# Single-residue edits to an antibody Fv against small nuclear ribonucleoprotein G

The target is eukaryotic small nuclear ribonucleoprotein G.

Target sequence: MSKAHPPELKKFMDKKLSMKLNGGRHVQGILRGFDPFMNLVIDECVEMATSGQQNNIGMVVIRGSSIIMLEALQRV

Starting Fv, with VH and VL each numbered sequentially: VH: QVQLQESGPGLVKPSQTLSLTCSFSGFSISSGPYVFGWIRQPSGKGLEWLAHIDLFDDTAYNPSLKSRLTISKDTSKNQVSLKITSVTAADTAVYFCARLDLGGEERYSWGQGTLVTVSS VL: DIQMTQSTSSLSASVGDRVTITCRASQSIFDGLNWYQQKPGKAVKLLIYWADTLQSGVPSRFSGSGSGTDYTLTISSLQQEDFATYFCQQMYTKSFTFGQGTKLEIK

Folding the sequences together gives this model.
Amino acid sequence: MSKAHPPELKKFMDKKLSMKLNGGRHVQGILRGFDPFMNLVIDECVEMATSGQQNNIGMVVIRGSSIIMLEALQRV
Amino acid sequence: QVQLQESGPGLVKPSQTLSLTCSFSGFSISSGPYVFGWIRQPSGKGLEWLAHIDLFDDTAYNPSLKSRLTISKDTSKNQVSLKITSVTAADTAVYFCARLDLGGEERYSWGQGTLVTVSS
Amino acid sequence: DIQMTQSTSSLSASVGDRVTITCRASQSIFDGLNWYQQKPGKAVKLLIYWADTLQSGVPSRFSGSGSGTDYTLTISSLQQEDFATYFCQQMYTKSFTFGQGTKLEIK
Repeated sequence: MSKAHPPELKKFMDKKLSMKLNGGRHVQGILRGFDPFMNLVIDECVEMATSGQQNNIGMVVIRGSSIIMLEALQRV
Repeated sequence: QVQLQESGPGLVKPSQTLSLTCSFSGFSISSGPYVFGWIRQPSGKGLEWLAHIDLFDDTAYNPSLKSRLTISKDTSKNQVSLKITSVTAADTAVYFCARLDLGGEERYSWGQGTLVTVSS
Repeated sequence: DIQMTQSTSSLSASVGDRVTITCRASQSIFDGLNWYQQKPGKAVKLLIYWADTLQSGVPSRFSGSGSGTDYTLTISSLQQEDFATYFCQQMYTKSFTFGQGTKLEIK
């Protein structure tokens, strides 16, 4: 899924997402909330640095206009 | 305890600008992932959405009223405001403010409403 | 804009009845729908959000269902205090449009 509308996010509630953001940033975390502006509350958020380092940043709000792409991660 | 309270002029003359303020207690409007909005209800009629503003100050307006509406936040006063220009009798209604909380249960909390009458 | 239609403007029922109230969207809204209760002189109360999720503190006799364009609010055993007007609202777009309401009257 390369782009989603806000109500389509309901089925991803409490699921782990992978997100590509503006500026080449990549984050993963658990969807806890959203609004019609596509602002997302992400829990257990981890930023995937280009170096391969993973930075844990906890619970964050991601601005909808910053999201290029999101995808649900499959269960292991 | 979260409370929302609308404040308005009660009576406004036609062609004037209607200014409404929503004051909040129990939380800071800047401290969470909130969307704030205004809804109105003319006497004996349904609910009509007017405007929303999110935590990033991105706004949305009812397209039929868009040219007349301005929503804003004042974080220093912990308030959200709505202005409606060039009012007519059709703008007579009870005006409600509301908060959508993204950070948990996504609850949509409403104030009690304030009556505004547009009359000469 | 997405138009929300509640085809029934008023509905009569007796205490104990199972009541359904319907709401139709002009296009698919993907469960982005709330139900509200409004009584004269009272604050508007959220009952159901995301089509089927019960708001905390709302009695379990209330439930929501539906998908796509067609949604329902169900009261499984009507109580005296449920006499009110019920509104649906879509939250699929930033516009947050409302249905015109269904007034529930007790026979």

Every structure and every effect on binding described here comes from computation, and none from experiment.

## VL F96L

The first mutant replaces VL F96, a CDR-L3 residue that rests against target P36, with leucine. Should this edit be adopted, the target is predicted to be held more tightly. The leucine makes no lasting contact with the target, so the contacts do not explain the gain, although a smaller side chain may let neighboring residues settle more comfortably. The mutant becomes the current lead.

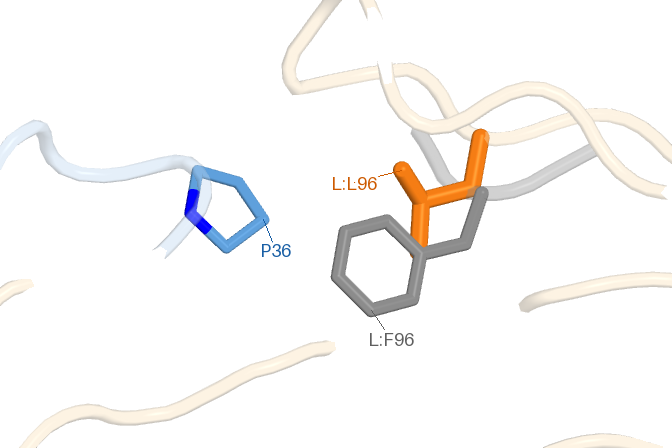
VL F96L beside target P36, with the old side chain in gray, the new one in orange and the target in blue. Dashes in these pictures mark polar contacts in a single prediction; the discussion ignores those that don't recur across predictions.

## VL G32S

VL G32, in CDR-L1, has no persistent target contact and is changed to serine. Predicted binding by this mutant resembles that of the current lead. The serine does not engage the target either. Elsewhere, VL F30 leaves target E8, VL M91 leaves target P36, and VL D52 loses its salt bridge to target K10, which suggests that these contacts are individually minor. The edit is not kept.

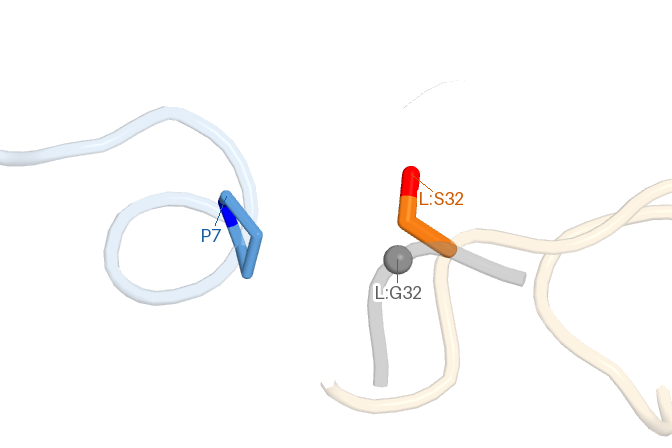
VL G32S, shown with target P7.

## VH L102R

VH L102, in CDR-H3, lies against target F34, D35, N39 and V41, and here becomes arginine. The computed effect on binding is neutral. The arginine finds no stable partner, not even the acidic target D35. The VL W50 backbone hydrogen bond and VL D52 salt bridge to target K10 also disappear, as does the contact of VL M91 with target P36. The contacts do not explain why so much can be lost at no evident cost. Leucine stays.

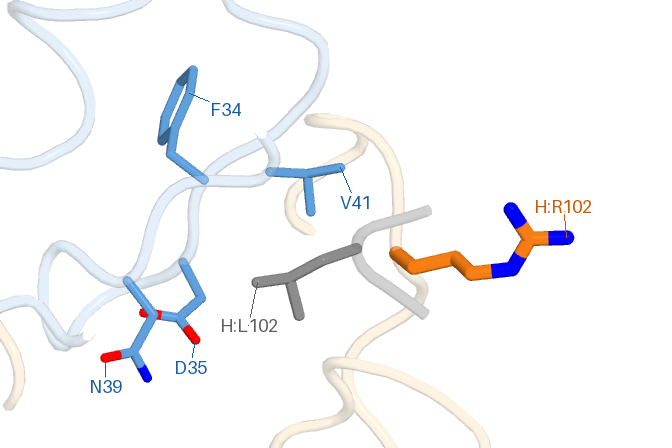
VH L102R with target F34, D35, N39 and V41.

## VH G103Y

The adjacent CDR-H3 residue, VH G103, makes no sustained contact and is replaced by tyrosine. The result is a mutant expected to bind the target better. The tyrosine lies against target R32, V41 and M59, while VH L55 loses touch with target N39. The ring probably helps by covering the valine, the methionine and the aliphatic stem of the arginine, a surface that glycine cannot reach. The edit joins VL F96L in the current lead.

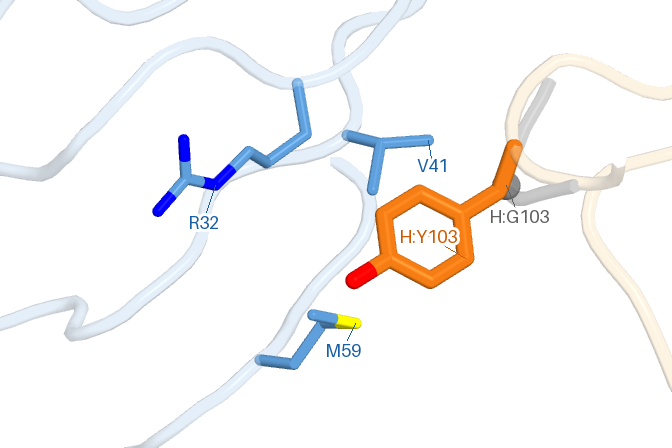
VH G103Y with target R32, V41 and M59.

## VH T59Y

VH T59, in CDR-H2, only grazes target F37 and is also changed to tyrosine. Following this edit, the Fv is predicted to bind about as tightly as the current lead. The tyrosine meets target F37 just as lightly, so added bulk seems of little use where it covers no further surface. Threonine is retained.

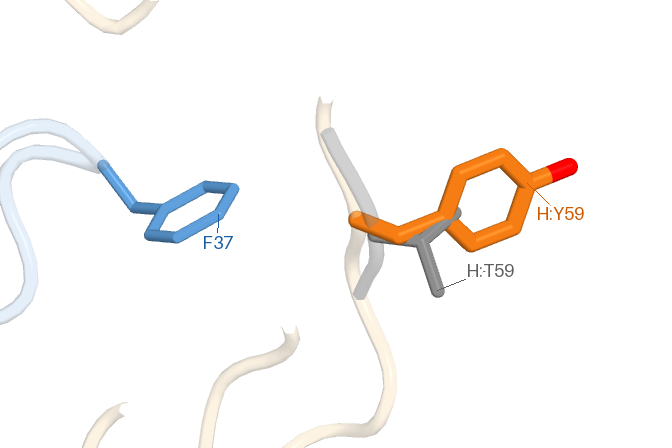
VH T59Y beside target F37.

## VL F30G

VL F30, in CDR-L1, contacts P7 and E8 in a helix near the target's N-terminus, and glycine removes its side chain. Were this edit adopted, the target would be expected to be held about equally tightly. Position 30 disengages and VL D31 loses its salt bridge to target K10. However, VL Y92 gains a hydrogen bond to target E8 and VH L55 returns to target N39, so gains may offset losses. The current lead is unchanged.

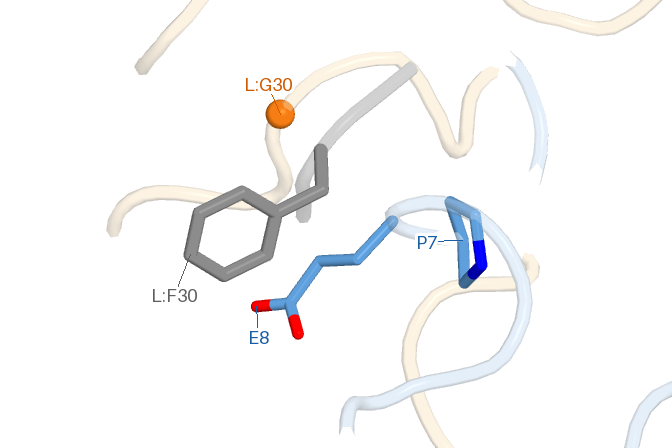
VL F30G with target P7 and E8.

## VL K94T

VL K94, in CDR-L3, leans on target F37 and is shortened to threonine. Modelled binding is similar to that of the current lead. The threonine touches both target P36 and F37, while VL M91 loses its contact with target P36. The positive charge of the lysine thus appears unnecessary beside this nonpolar loop. The edit is not carried forward.

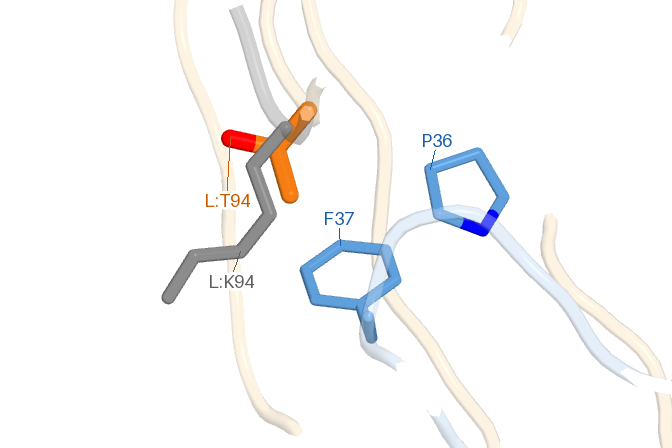
VL K94T with target P36 and F37.

## VL W50Y

VL W50, in CDR-L2, sits against target K10 and F34 and has a backbone hydrogen bond with that lysine. Its replacement by tyrosine is assessed as neutral for predicted binding. The tyrosine contacts target K10, M13 and F34 and forms a hydrogen bond to the backbone of the last. VH R107 gains a hydrogen bond to the target R32 backbone, whereas VH F56 leaves target I62 and the salt bridge from VL D31 to target K10 breaks. Either aromatic ring seems able to cover this patch, and tryptophan stays.

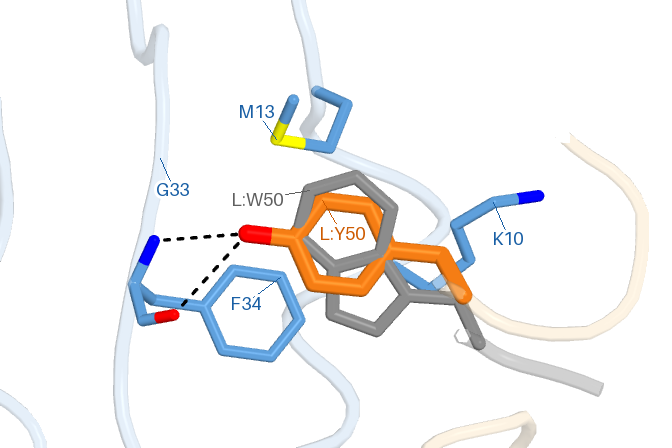
VL W50Y with target K10, M13, G33 and F34.

## VL F30D

This mutant places aspartate at VL F30, whose ring meets target P7 and E8. In the model, it binds the target about the same. The aspartate only brushes both residues, and that loose approach may be why a negative charge near target E8 brings no clear penalty. The edit is set aside.

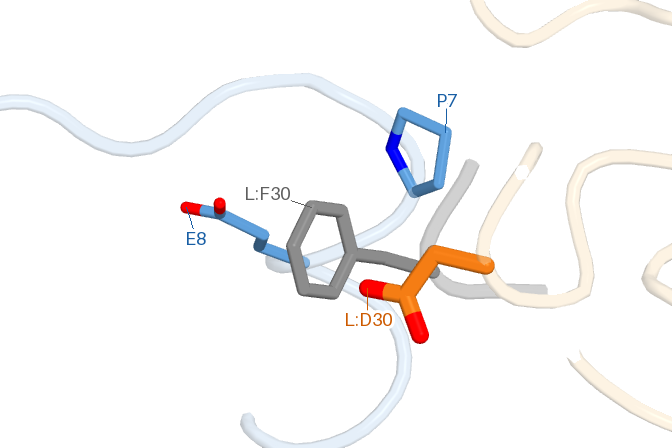
VL F30D with target P7 and E8.

## VL F30N

The same VL phenylalanine, still against target P7 and E8, is next changed to asparagine. After this edit, the Fv is expected to bind about as tightly as the current lead. Like aspartate, asparagine makes only glancing contact. Since glycine, an acid and an amide all substitute for the ring, it probably contributes little on balance. VL F30 remains.

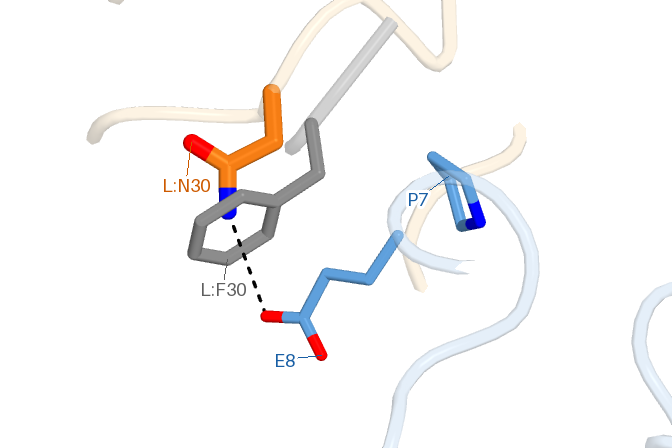
VL F30N with target P7 and E8.

## VL K94I

VL K94, in contact with target F37, now becomes isoleucine. Should this edit be adopted, the target is predicted to be held more weakly. The isoleucine still touches target F37, so the contacts offer no explanation. Threonine is tolerated although it too is uncharged and β-branched, which suggests that the difficulty lies in a bulkier branched side chain or in the absence of any polar group. The edit is rejected.

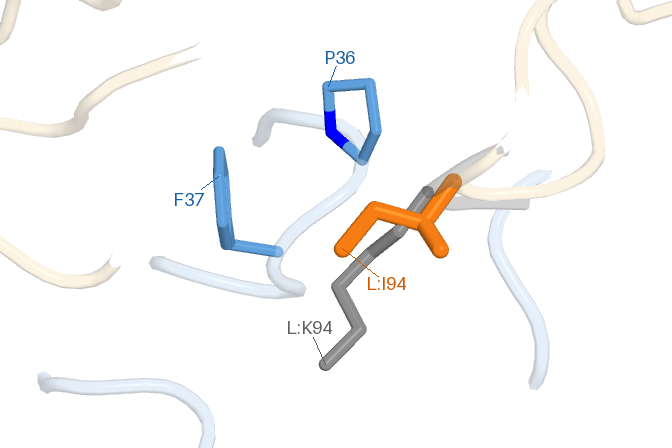
VL K94I with target P36 and F37.

## VL T53S

VL T53, in CDR-L2, has no regular contact with the target and is trimmed to serine. Computed binding roughly matches that of the current lead. The serine likewise stays out of the interface, so the deleted methyl group presumably has no part in recognition. Threonine is kept.

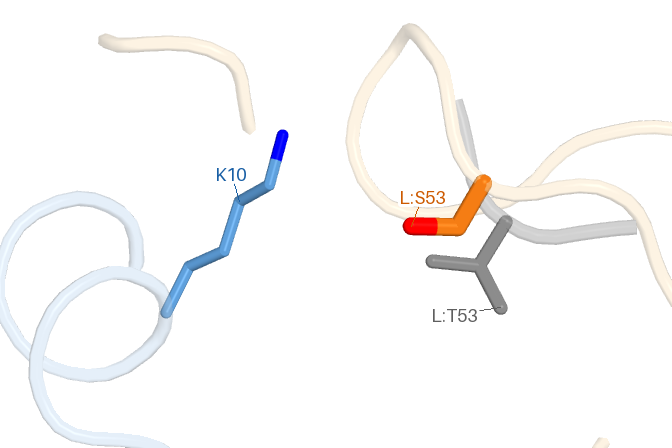
VL T53S, shown with target K10.

## VH L102Y

Tyrosine replaces VH L102, which is seated against target F34, D35, N39 and V41. The predicted effect on binding is judged neutral. The ring meets the same residues, and VL M91 loses contact with target P36. Together with the arginine mutant, this implies a tolerant position despite its many neighbors. The current lead retains leucine.

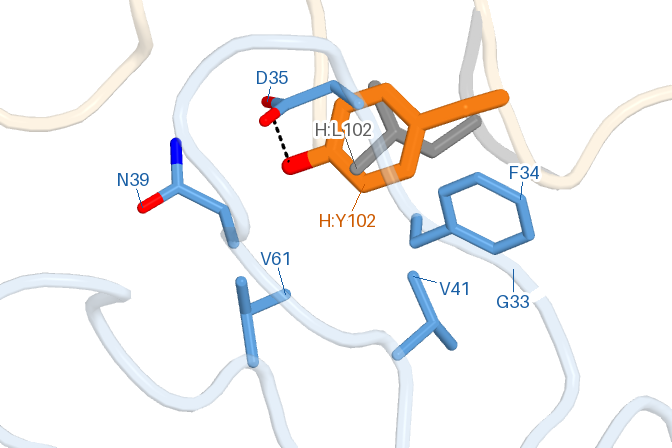
VH L102Y with target G33, F34, D35, N39, V41 and V61.

## VH D54W

VH D54, in CDR-H2, touches target F37, forms a hydrogen bond to target N39 and lies near the like charge of target D35. With tryptophan in its place, the upshot is worse predicted binding. The indole contacts target D35, P36 and F37, but the hydrogen bond is gone. VH L55 gains contacts with target D35 and N39, including a backbone hydrogen bond with the former. Meanwhile, VH V35 leaves target D35, and VH H52 and A60 both leave target F37.

The lost hydrogen bond and the disturbed fit around target F37 probably outweigh any relief of charge repulsion. Aspartate stays.

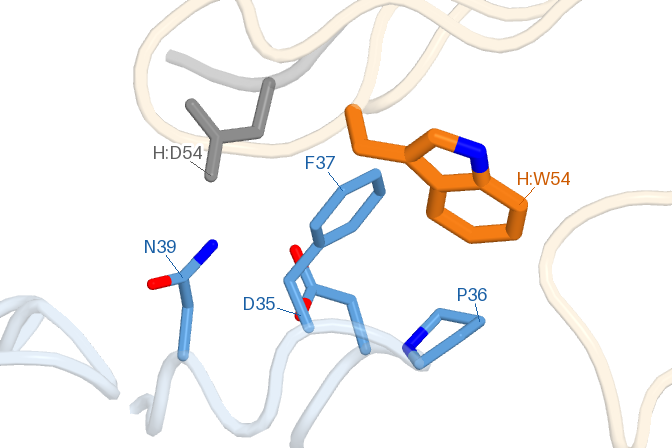
VH D54W with target D35, P36, F37 and N39.

## VH F56W

VH F56, also in CDR-H2, lies across target N39, V61, I62 and R63 and is enlarged to tryptophan. Following this edit, modelled binding is about as tight as that of the current lead. The tryptophan keeps target V61 and R63, gives up target I62 and forms a hydrogen bond to target N39. This looks like an even exchange of packing for a polar contact, and the edit is not adopted.

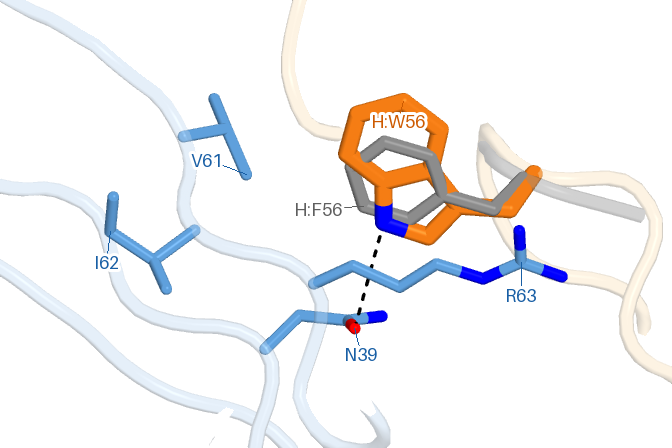
VH F56W with target N39, V61, I62 and R63.

## VH D58L

VH D58, in CDR-H2, touches target F37 and forms a salt bridge with target R63. Leucine is similar in shape but uncharged. Were it adopted, the target would be predicted to be held far more weakly. The leucine preserves contact with target F37 but cannot pair with the arginine, and VH F56 loses target I62. That last contact also disappears in neutral mutants, so the salt bridge is the likely source of the large loss. The edit is rejected.

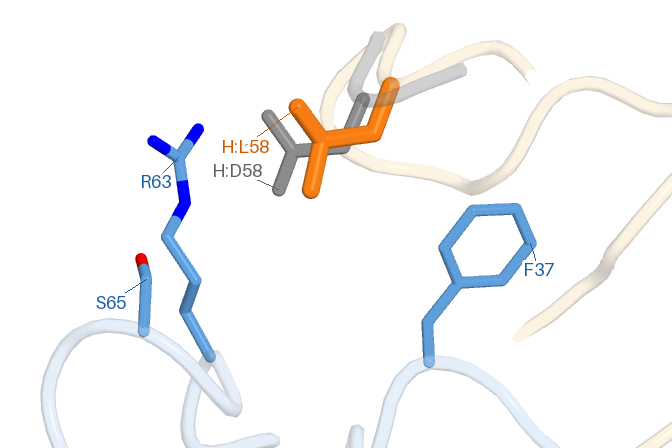
VH D58L with target F37, R63 and S65.

## VL M91E

VL M91, in CDR-L3, rests against target P36 and is changed to glutamate. Predicted binding by this mutant surpasses that of the current lead. The glutamate keeps the proline contact, presumably through its methylene groups, and VH L55 regains target N39. No salt bridge to the new carboxylate appears, so the contacts explain the gain only in part, if at all. The edit joins VL F96L and VH G103Y in the current lead.

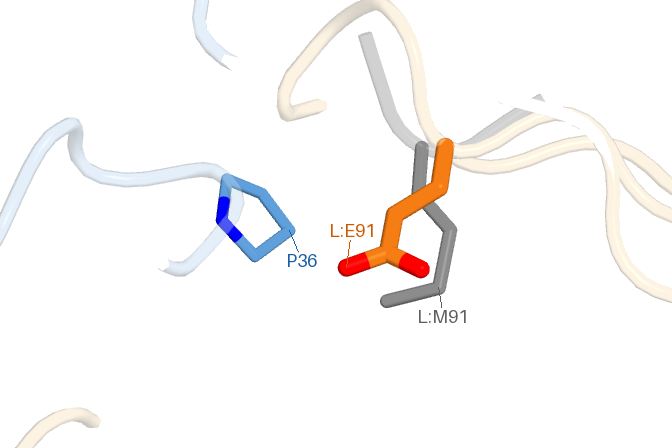
VL M91E beside target P36.

## VH R107Y

VH R107, in CDR-H3, donates a hydrogen bond to the backbone of target F34 and is replaced by tyrosine. The computed effect on binding is unfavorable. The tyrosine only skims target F34. VL Y92 gains a hydrogen bond to target E8, while VL K94 loses a contact with target P36. The long, flexible arginine probably reaches a backbone carbonyl that the rigid ring cannot, and it is retained.

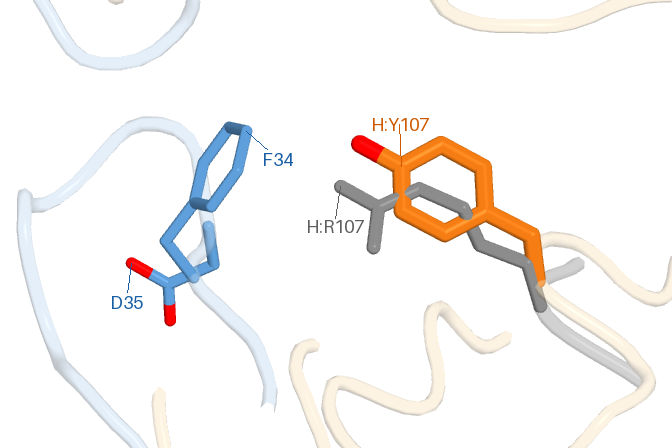
VH R107Y with target F34 and D35.

## The design carrying VL F96L, VH G103Y and VL M91E

The best design overall combines VL F96L, VH G103Y and VL M91E. It is predicted to bind far better than the starting Fv, although confidence in its modelled interface is only moderate.

Final sequence: VH: QVQLQESGPGLVKPSQTLSLTCSFSGFSISSGPYVFGWIRQPSGKGLEWLAHIDLFDDTAYNPSLKSRLTISKDTSKNQVSLKITSVTAADTAVYFCARLDLYGEERYSWGQGTLVTVSS VL: DIQMTQSTSSLSASVGDRVTITCRASQSIFDGLNWYQQKPGKAVKLLIYWADTLQSGVPSRFSGSGSGTDYTLTISSLQQEDFATYFCQQEYTKSLTFGQGTKLEIK

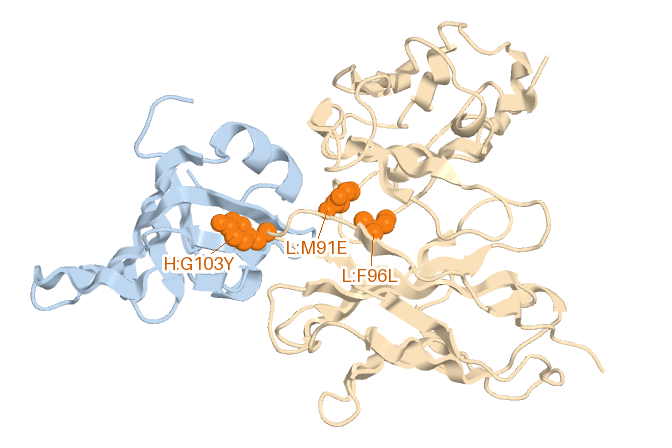
The final complex, with the target in pale blue, the Fv in pale orange and the side chains that differ from the start as orange spheres.

## What the predictions favor against this target

The predictions favor a binder that surrounds the target segment from F34 to N39 and secures it with specific polar contacts. The clearest preference is for an acidic residue at VH 58, paired with target R63. A small hydrogen-bonding aspartate at VH 54 suits target N39 and appears to leave room for VH H52 and A60 around target F37. Arginine at VH 107 supplies a long donor to the target F34 backbone.

An aromatic ring is favored at VH 103, where it covers target R32, V41 and M59. Near target P36, leucine is preferred to phenylalanine at VL 96 and glutamate to methionine at VL 91, for reasons the contacts leave open. VL 50 and VH 56 each accept the alternative aromatic residue tried, and the edits at VL 30, 32 and 53 and at VH 59 and 102 make little predicted difference.

The predictions argue against removing the charge at VH 58, crowding VH 54 with a large ring, exchanging VH R107 for tyrosine, and placing isoleucine at VL 94, where lysine or threonine serves. Added bulk appears most useful where it reaches uncovered target surface without displacing a polar anchor.